A nanobody interface with Burkholderiales acyl-CoA thioesterase

A surface that mixes nonpolar side chains with exposed backbone poses a double problem. A binder must cover the rings and aliphatic groups closely, yet supply hydrogen-bond partners for the polar groups it takes out of water. This site on an acyl-CoA thioesterase from Burkholderiales was such a surface, built mostly of loops and strands, with tryptophans and prolines lying among hydroxyl groups and arginines.

Target sequence: MISSDHPFDQAILLVPAESGTYSGHTSEHYWNAISPFGGTTVATLLQAMLQHPHRLGDPLSMTVNFAGPIRQGEFTVQATVARSGRSTQHWQMEIRQAGDEQPVVTGTAVFAVRRDTWSDTEATLPDAAPPTALARYEPPTKVPFLQMYDMRYADCDPLAGGADSTTQCWISDVPPRRLDFPSIAAYCDSFVPRLFVRKGGARPISTVTLSINFHVDSAALAQQHGRHAFGKARANAFNGGYYDQEGQLWAEDGTLLATTHQLVWFRE

Starting nanobody (VHH) sequence: QLQLVESGGGLVQAGGSLRLSCTASGSTNFMGWFRQGPGKEREFVAVIYTELGITYYVDSVKGRFTISRDNAKNTLYLQMNSLKSEDTAVYYCAAQAEGTLSDDYWGKGTRVTVSS

Predicted starting complex, target first:
Amino acid sequence: MISSDHPFDQAILLVPAESGTYSGHTSEHYWNAISPFGGTTVATLLQAMLQHPHRLGDPLSMTVNFAGPIRQGEFTVQATVARSGRSTQHWQMEIRQAGDEQPVVTGTAVFAVRRDTWSDTEATLPDAAPPTALARYEPPTKVPFLQMYDMRYADCDPLAGGADSTTQCWISDVPPRRLDFPSIAAYCDSFVPRLFVRKGGARPISTVTLSINFHVDSAALAQQHGRHAFGKARANAFNGGYYDQEGQLWAEDGTLLATTHQLVWFRE
Amino acid sequence: QLQLVESGGGLVQAGGSLRLSCTASGSTNFMGWFRQGPGKEREFVAVIYTELGITYYVDSVKGRFTISRDNAKNTLYLQMNSLKSEDTAVYYCAAQAEGTLSDDYWGKGTRVTVSS
């Protein structure tokens, strides 16, 4: 199987560049309305740290700020270790494009070595039909990145409109791909916008910031056999032209993969 | 500063048609139409994304209204067919300037009155 030829692997591909930075390129497959799908942007930043020779441990958290749009074409990723301790490592990241004095994306991350301790998970996988019992959702728009995901909604119509912003959805890549840290990061930005759930249709939106807490290490991910993740998301507030979204992701076996939160600008 | 100038409003009988225009002074990420009817809150009507040409409509105008853009003239259009009295409103052009994800700009509006 050719995993290096997968459109997602191509979209997050980074080539070392001068000054200790990486060169990346936007993907037509993972384009959104005015800029790349933010999930591939976040996954690309994560990939820069995952492949860095001084990496310590596995992803623990990251926060990404979408300060401006990424234009189609090449971009530069800078990922810098801000501090490295015995078991934790702190990063700062930026994305810039040629001719810009200011970054279009900024962020921070923490990598850690997990220890063998008492463990418990209070966020349990919701009771829902398996993905094989649900139909693939056909989005009503032709935004390119939506074609790269198989979304199967459980017990909800994501565009029904109304007072409840909660959705539950099985998510997998098209074509099929295994779960890894970059795919988890991208899934955290793949939820239908909460405003669309409430208004029953698309409106202008733009992610302001996204944070992810990873609840698995590479050993736990290596034991995952399914290709679907289950996402549950809701908004707590829509106010002043911004809304939030909290989300949770589980593997098919119920392992909590990540929790995530974002703020989104909107015009309605 | 992005400037937007609307035109094409007027009085029309129910079942008739009007075409609204909006010219932008610069490059945009998206352009769209919003409207405010008497005693109502402003509501979304339609949007078109400049690069991809993707469009969204509010359900109440689907099939009757068509949003389009002339890239050479930097001009947005709204073709309104099968007009109803409920379509009576001030129609505002809005746009997001290229190079930002949050700033948007608004025109002064153009009045559409649909008489029975």

All structures and outcomes here were computed predictions, and none was measured in a laboratory. Residues are numbered sequentially along each chain, without an antibody numbering scheme.

In the starting design, binder F30, S102 and D104 gathered around W265 on a target strand, and D104 also formed a salt bridge with target R267. Binder N29, Y49 and L52 lay along the target loop running from W31 to I34. Each variant carried a single edit and was compared with the reference, meaning the best design up to that point, initially the starting sequence.

1. The edit F30L was predicted to impair binding severely. Binder F30 had rested against target P204 and W265, whereas the leucine variant could not be placed reliably on the target. Leucine is also hydrophobic, but it is smaller and has no flat face, which suggested that this position needed a broad ring to meet the proline and indole rings. F30 was retained.

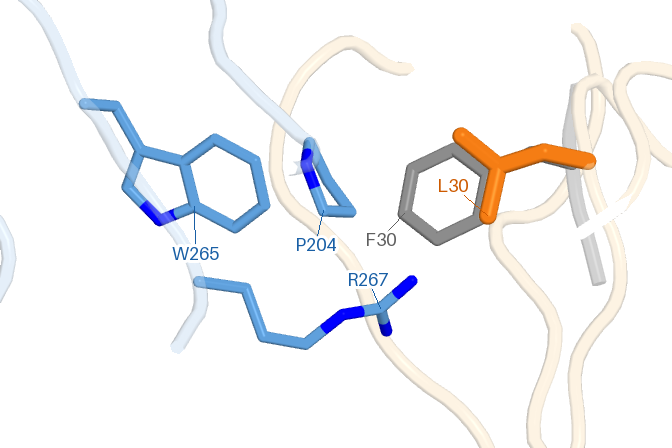
F30L beside target P204, W265 and R267, with the old side chain in gray, the new one in orange and target residues in blue. These views use one predicted model apiece and draw its polar contacts as dashes; the discussion ignores those that don't recur across predictions.

2. T100E was predicted to improve binding, and this variant became the reference. Threonine and glutamate alike only grazed P69 in a target loop, and a backbone hydrogen bond from binder S102 to target W265 was lost. The contacts therefore did not explain the gain. A longer polar side chain may simply have suited the edge of the interface, where it could remain in water.

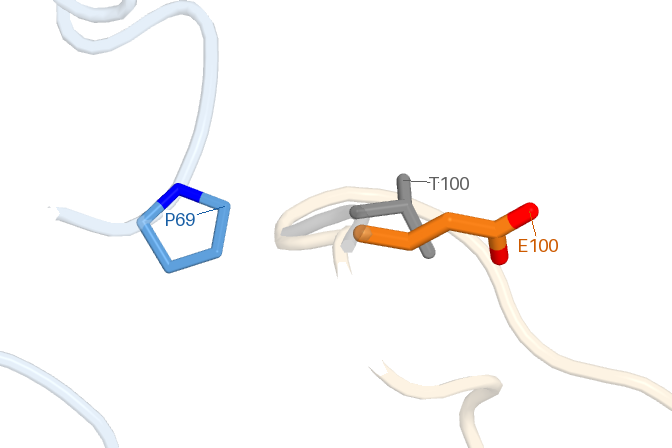
T100E shown with target P69.

3. With E100L, predicted binding was greatly impaired, so glutamate stayed. Binder E100 had made only glancing contact with target P69, yet the leucine variant had no dependable binding geometry. So little packing was at stake that its loss was an unlikely cause. A need for polarity at this position was the more plausible reading.

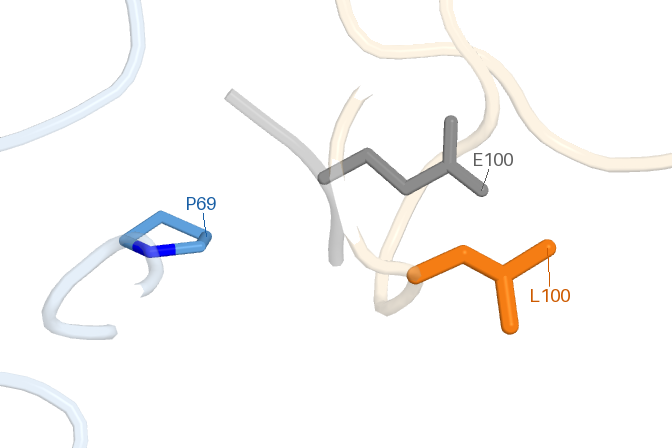
E100L near target P69, with the variant superimposed on the reference pose.

4. D103R was predicted to impair binding sharply and was not kept. Binder D103 had scarcely reached target W265, but with arginine the arrangement of the complex became uncertain. That marginal contact offered little explanation. The edit reversed a charge and added length, which might have disturbed the binder's own loop or been unfavorable at a site already bearing target R203 and R267.

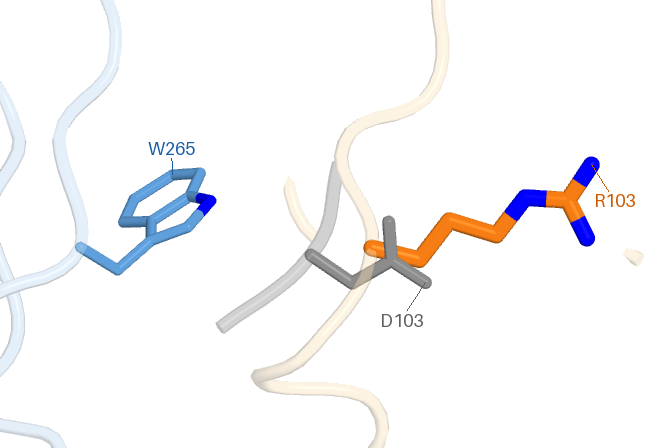
D103R near target W265, with the variant overlaid on the reference pose.

5. A large impairment of predicted binding followed I54Y. Binder I54 had made a compact aliphatic contact with target V143, and no convincing complex emerged with tyrosine. The longer, rigid ring and its hydroxyl may have been hard to accommodate against this target loop. The reference kept isoleucine.

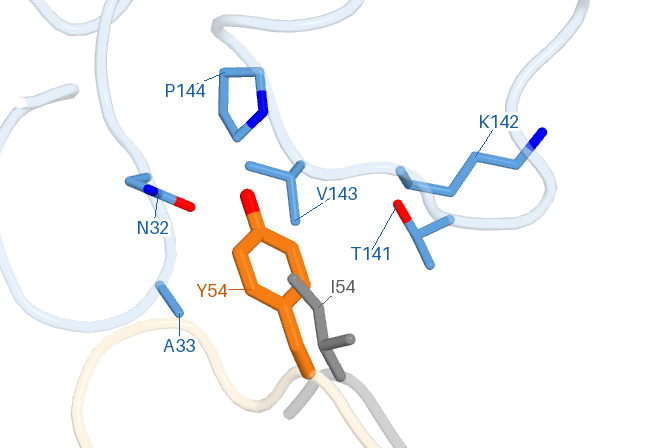
I54Y among target N32, A33 and T141 to P144.

6. N29H was predicted to impair binding markedly, and asparagine was retained. Binder N29 had leaned on target I34, while the histidine variant's placement was too doubtful to assign contacts. Both side chains are polar, so the difficulty may have been one of shape, with a rigid imidazole ring fitting poorly where a small amide had sat.

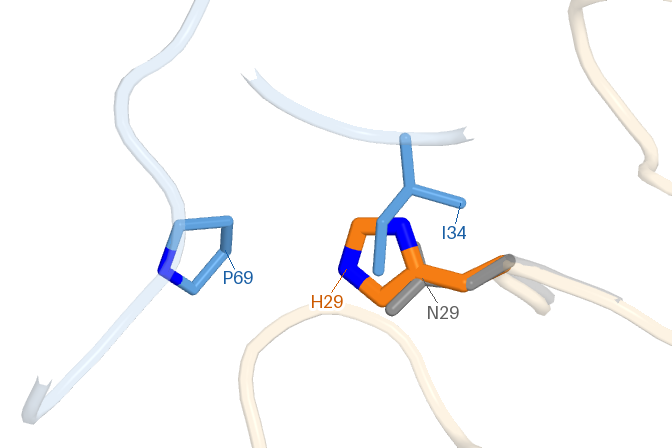
N29H with target I34 and P69, the variant being superimposed on the reference pose.

7. For Y49G, the prediction was severely impaired binding. Binder Y49 had covered target A33 and I34, and without its side chain the nanobody had no well-defined position on the target. Glycine probably left this nonpolar stretch of loop uncovered and may also have loosened the binder's backbone. The edit was discarded.

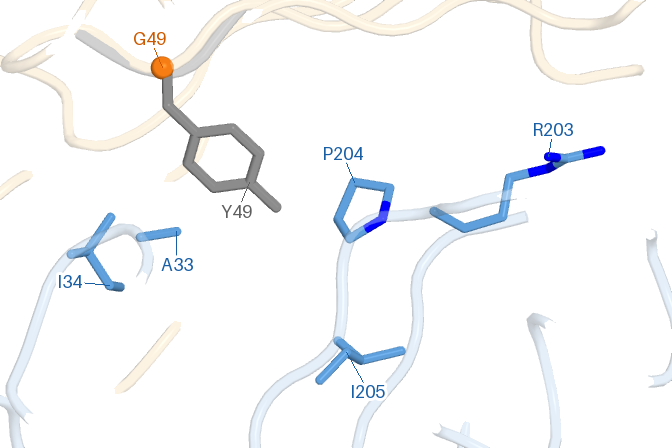
Y49G overlaid on the reference pose, with target A33, I34 and R203 to I205.

8. F30W improved predicted binding and joined T100E in the reference. Binder W30 lay against target P204 and W265, the same partners that phenylalanine had met. The larger indole presumably covered them more fully, since an aromatic face pairs well with both proline and tryptophan. Together with F30L, this gave the order leucine, phenylalanine, tryptophan from least to most favorable, consistent with a preference for aromatic surface.

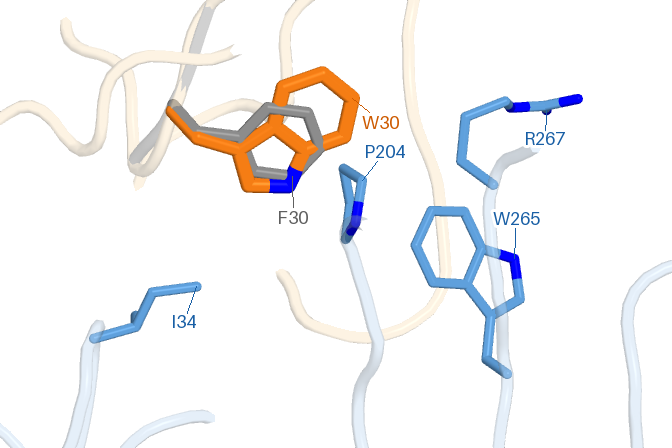
F30W with target I34, P204, W265 and R267.

9. Y49L was predicted to impair binding greatly, leaving the reference unchanged. Where binder Y49 had sat against target A33 and I34, leucine gave no trustworthy model of the interface. Since neither glycine nor leucine could stand in for tyrosine, hydrophobic character alone seemed insufficient. These variants did not distinguish whether the ring, its reach or its hydroxyl mattered most.

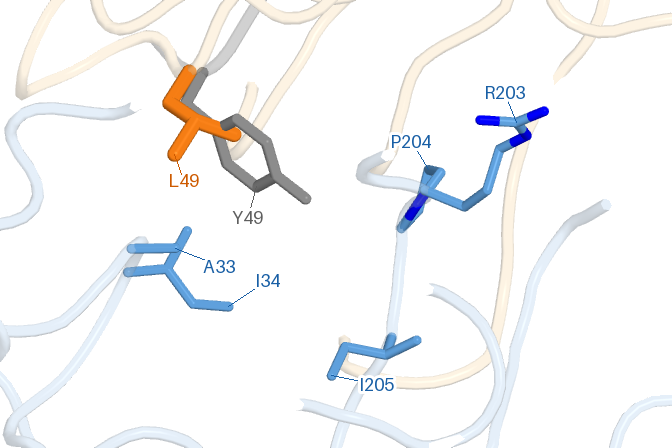
Y49L with target A33, I34 and R203 to I205.

10. S102W was predicted to impair binding and was not carried forward. Binder S102 had touched only target W265. Tryptophan contacted target S206, T207, V208 and W265, hydrogen-bonded to the backbone of target A67 and restored the backbone hydrogen bond to W265. Elsewhere, however, binder W30 lost contact with target W265, and binder L101 lost both its contact with target F66 and a backbone hydrogen bond it had made to target S206 in the reference. The bulky indole apparently gained its place by displacing its neighbors, a reminder that an edit must be judged across the whole interface.

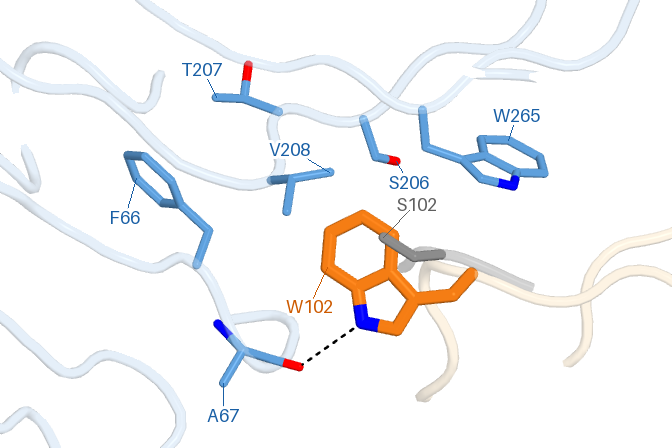
S102W among target F66, A67, S206 to V208 and W265.

11. Binding was predicted to be heavily impaired by L52N. Binder L52 had nestled against target W31 and A33, while the asparagine variant could not be positioned with confidence. The two side chains are similar in size, which pointed to polarity as the cause: an amide is costly to remove from water when its neighbors offer mostly nonpolar surface. Leucine remained.

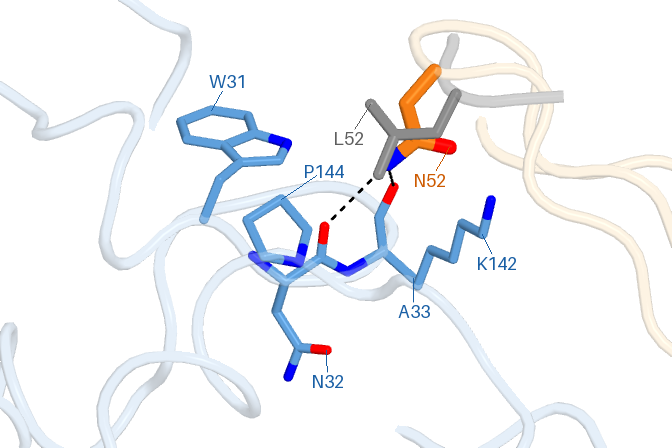
L52N beside target W31, N32, A33, K142 and P144.

12. E100Q left predicted binding essentially unchanged, and the reference kept E100. Binder Q100 brushed target P69 as lightly as glutamate had. Glutamine preserves the length and polarity of glutamate without its charge, so the charge appeared dispensable. A preference for a long polar side chain fitted the results for threonine and leucine as well.

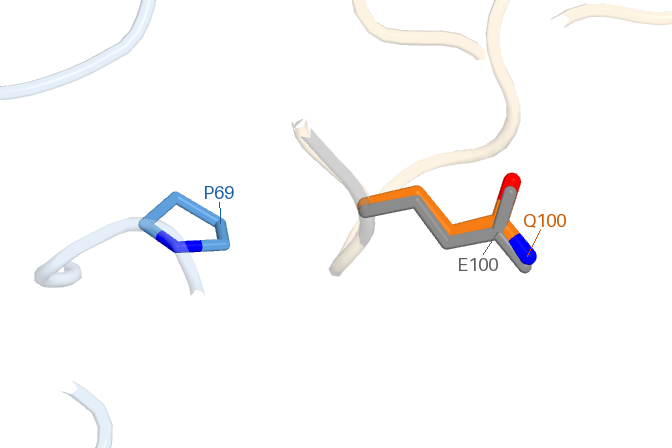
E100Q shown with target P69.

13. S102H was predicted to improve binding and was added to the reference. In place of serine's contact with target W265 alone, binder H102 fitted against target S206, V208 and W265. It formed hydrogen bonds to target S206 and to the backbone of target F66 and T207, and regained the backbone hydrogen bond to W265. Unlike tryptophan, it cost no contacts elsewhere. Imidazole can both donate and accept hydrogen bonds, and it seemed large enough to reach the polar groups of these strands without crowding nearby binder residues.

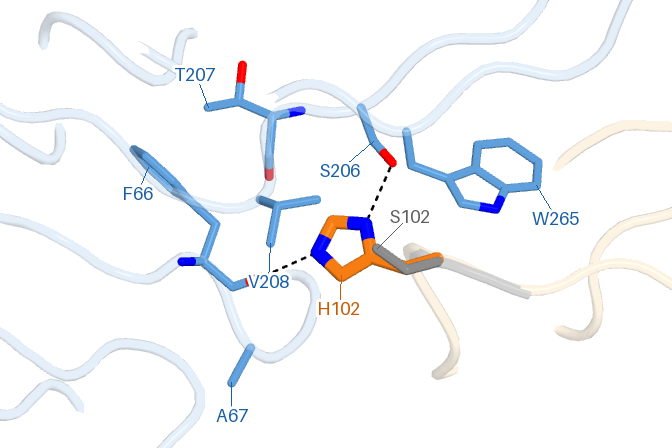
S102H among target F66, A67, S206 to V208 and W265.

14. E51F made no appreciable difference to predicted binding. Binder E51 had hydrogen-bonded to target Q72, whereas phenylalanine gave up that bond and lay against Q72 and target W31. The new packing may have roughly repaid the lost polar interaction. With no advantage to the exchange, E51 was retained.

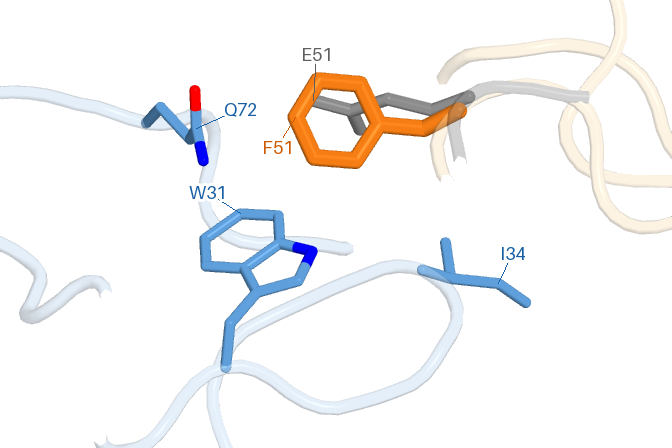
E51F with target W31, I34 and Q72.

15. With N29M, predicted binding stayed about level, and the edit was not adopted. Binder M29 kept asparagine's contact with target I34 and extended to target P69. Meanwhile binder L101 lost its packing and backbone hydrogen bond with target S206, and binder H102 lost its hydrogen bond to the backbone of target T207. Gains and losses appeared to cancel. A flexible methionine may have adapted to a space that the histidine ring could not.

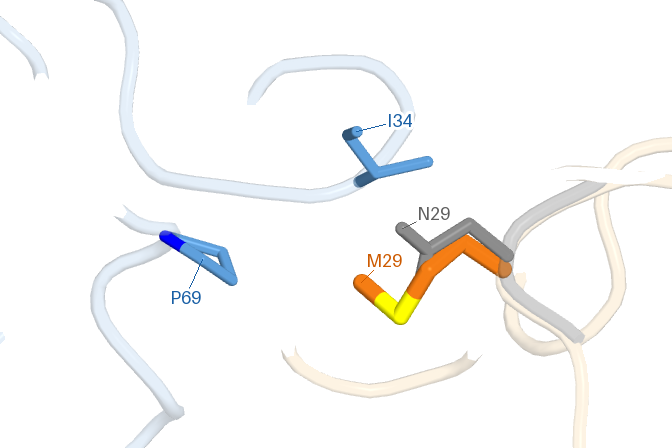
N29M beside target I34 and P69.

The best design was variant 13, which combined F30W, T100E and S102H. Its predicted binding was greatly improved over that of the starting design, and its interface was modelled with confidence.

Final nanobody sequence: QLQLVESGGGLVQAGGSLRLSCTASGSTNWMGWFRQGPGKEREFVAVIYTELGITYYVDSVKGRFTISRDNAKNTLYLQMNSLKSEDTAVYYCAAQAEGELHDDYWGKGTRVTVSS

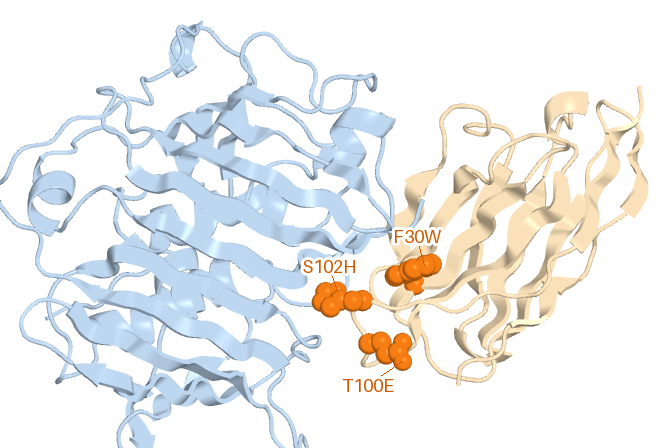
The whole final complex, with the target in pale blue, the binder in pale orange and the side chains changed by F30W, T100E and S102H as orange spheres.

Taken together, the predictions favored a binder that met the region around target W265 with both aromatic surface and hydrogen bonds. Binder position 30 did best with a large ring, tryptophan, against target P204 and W265. Position 102 did best with a compact polar ring, histidine, reaching target S206 and the backbone of F66 and T207. Along the target loops, the preferred binder residues were tyrosine at 49 over A33 and I34, hydrophobic leucine at 52 against W31 and A33, and aliphatic isoleucine at 54 beside T141 and V143.

Other contacts in the final model were never tested by an edit. Binder L101 lay against target F66, G68, P69 and S206, binder Y56 hydrogen-bonded to target T141, and binder F44 met target R203. Target R267 was flanked by binder F34 and W106 and formed a salt bridge with binder D104, although binder R42 brought a like charge close to it.

There was more latitude at binder position 100, where glutamate and glutamine served equally, at 51, which accepted glutamate or phenylalanine, and at 29, which accepted asparagine or methionine. The predictions argued against removing the aromatic rings at 30 and 49, placing a polar amide at 52 or a leucine at 100, and introducing arginine at 103. They also disfavored rings where space seemed limited, namely histidine at 29, tyrosine at 54 and tryptophan at 102.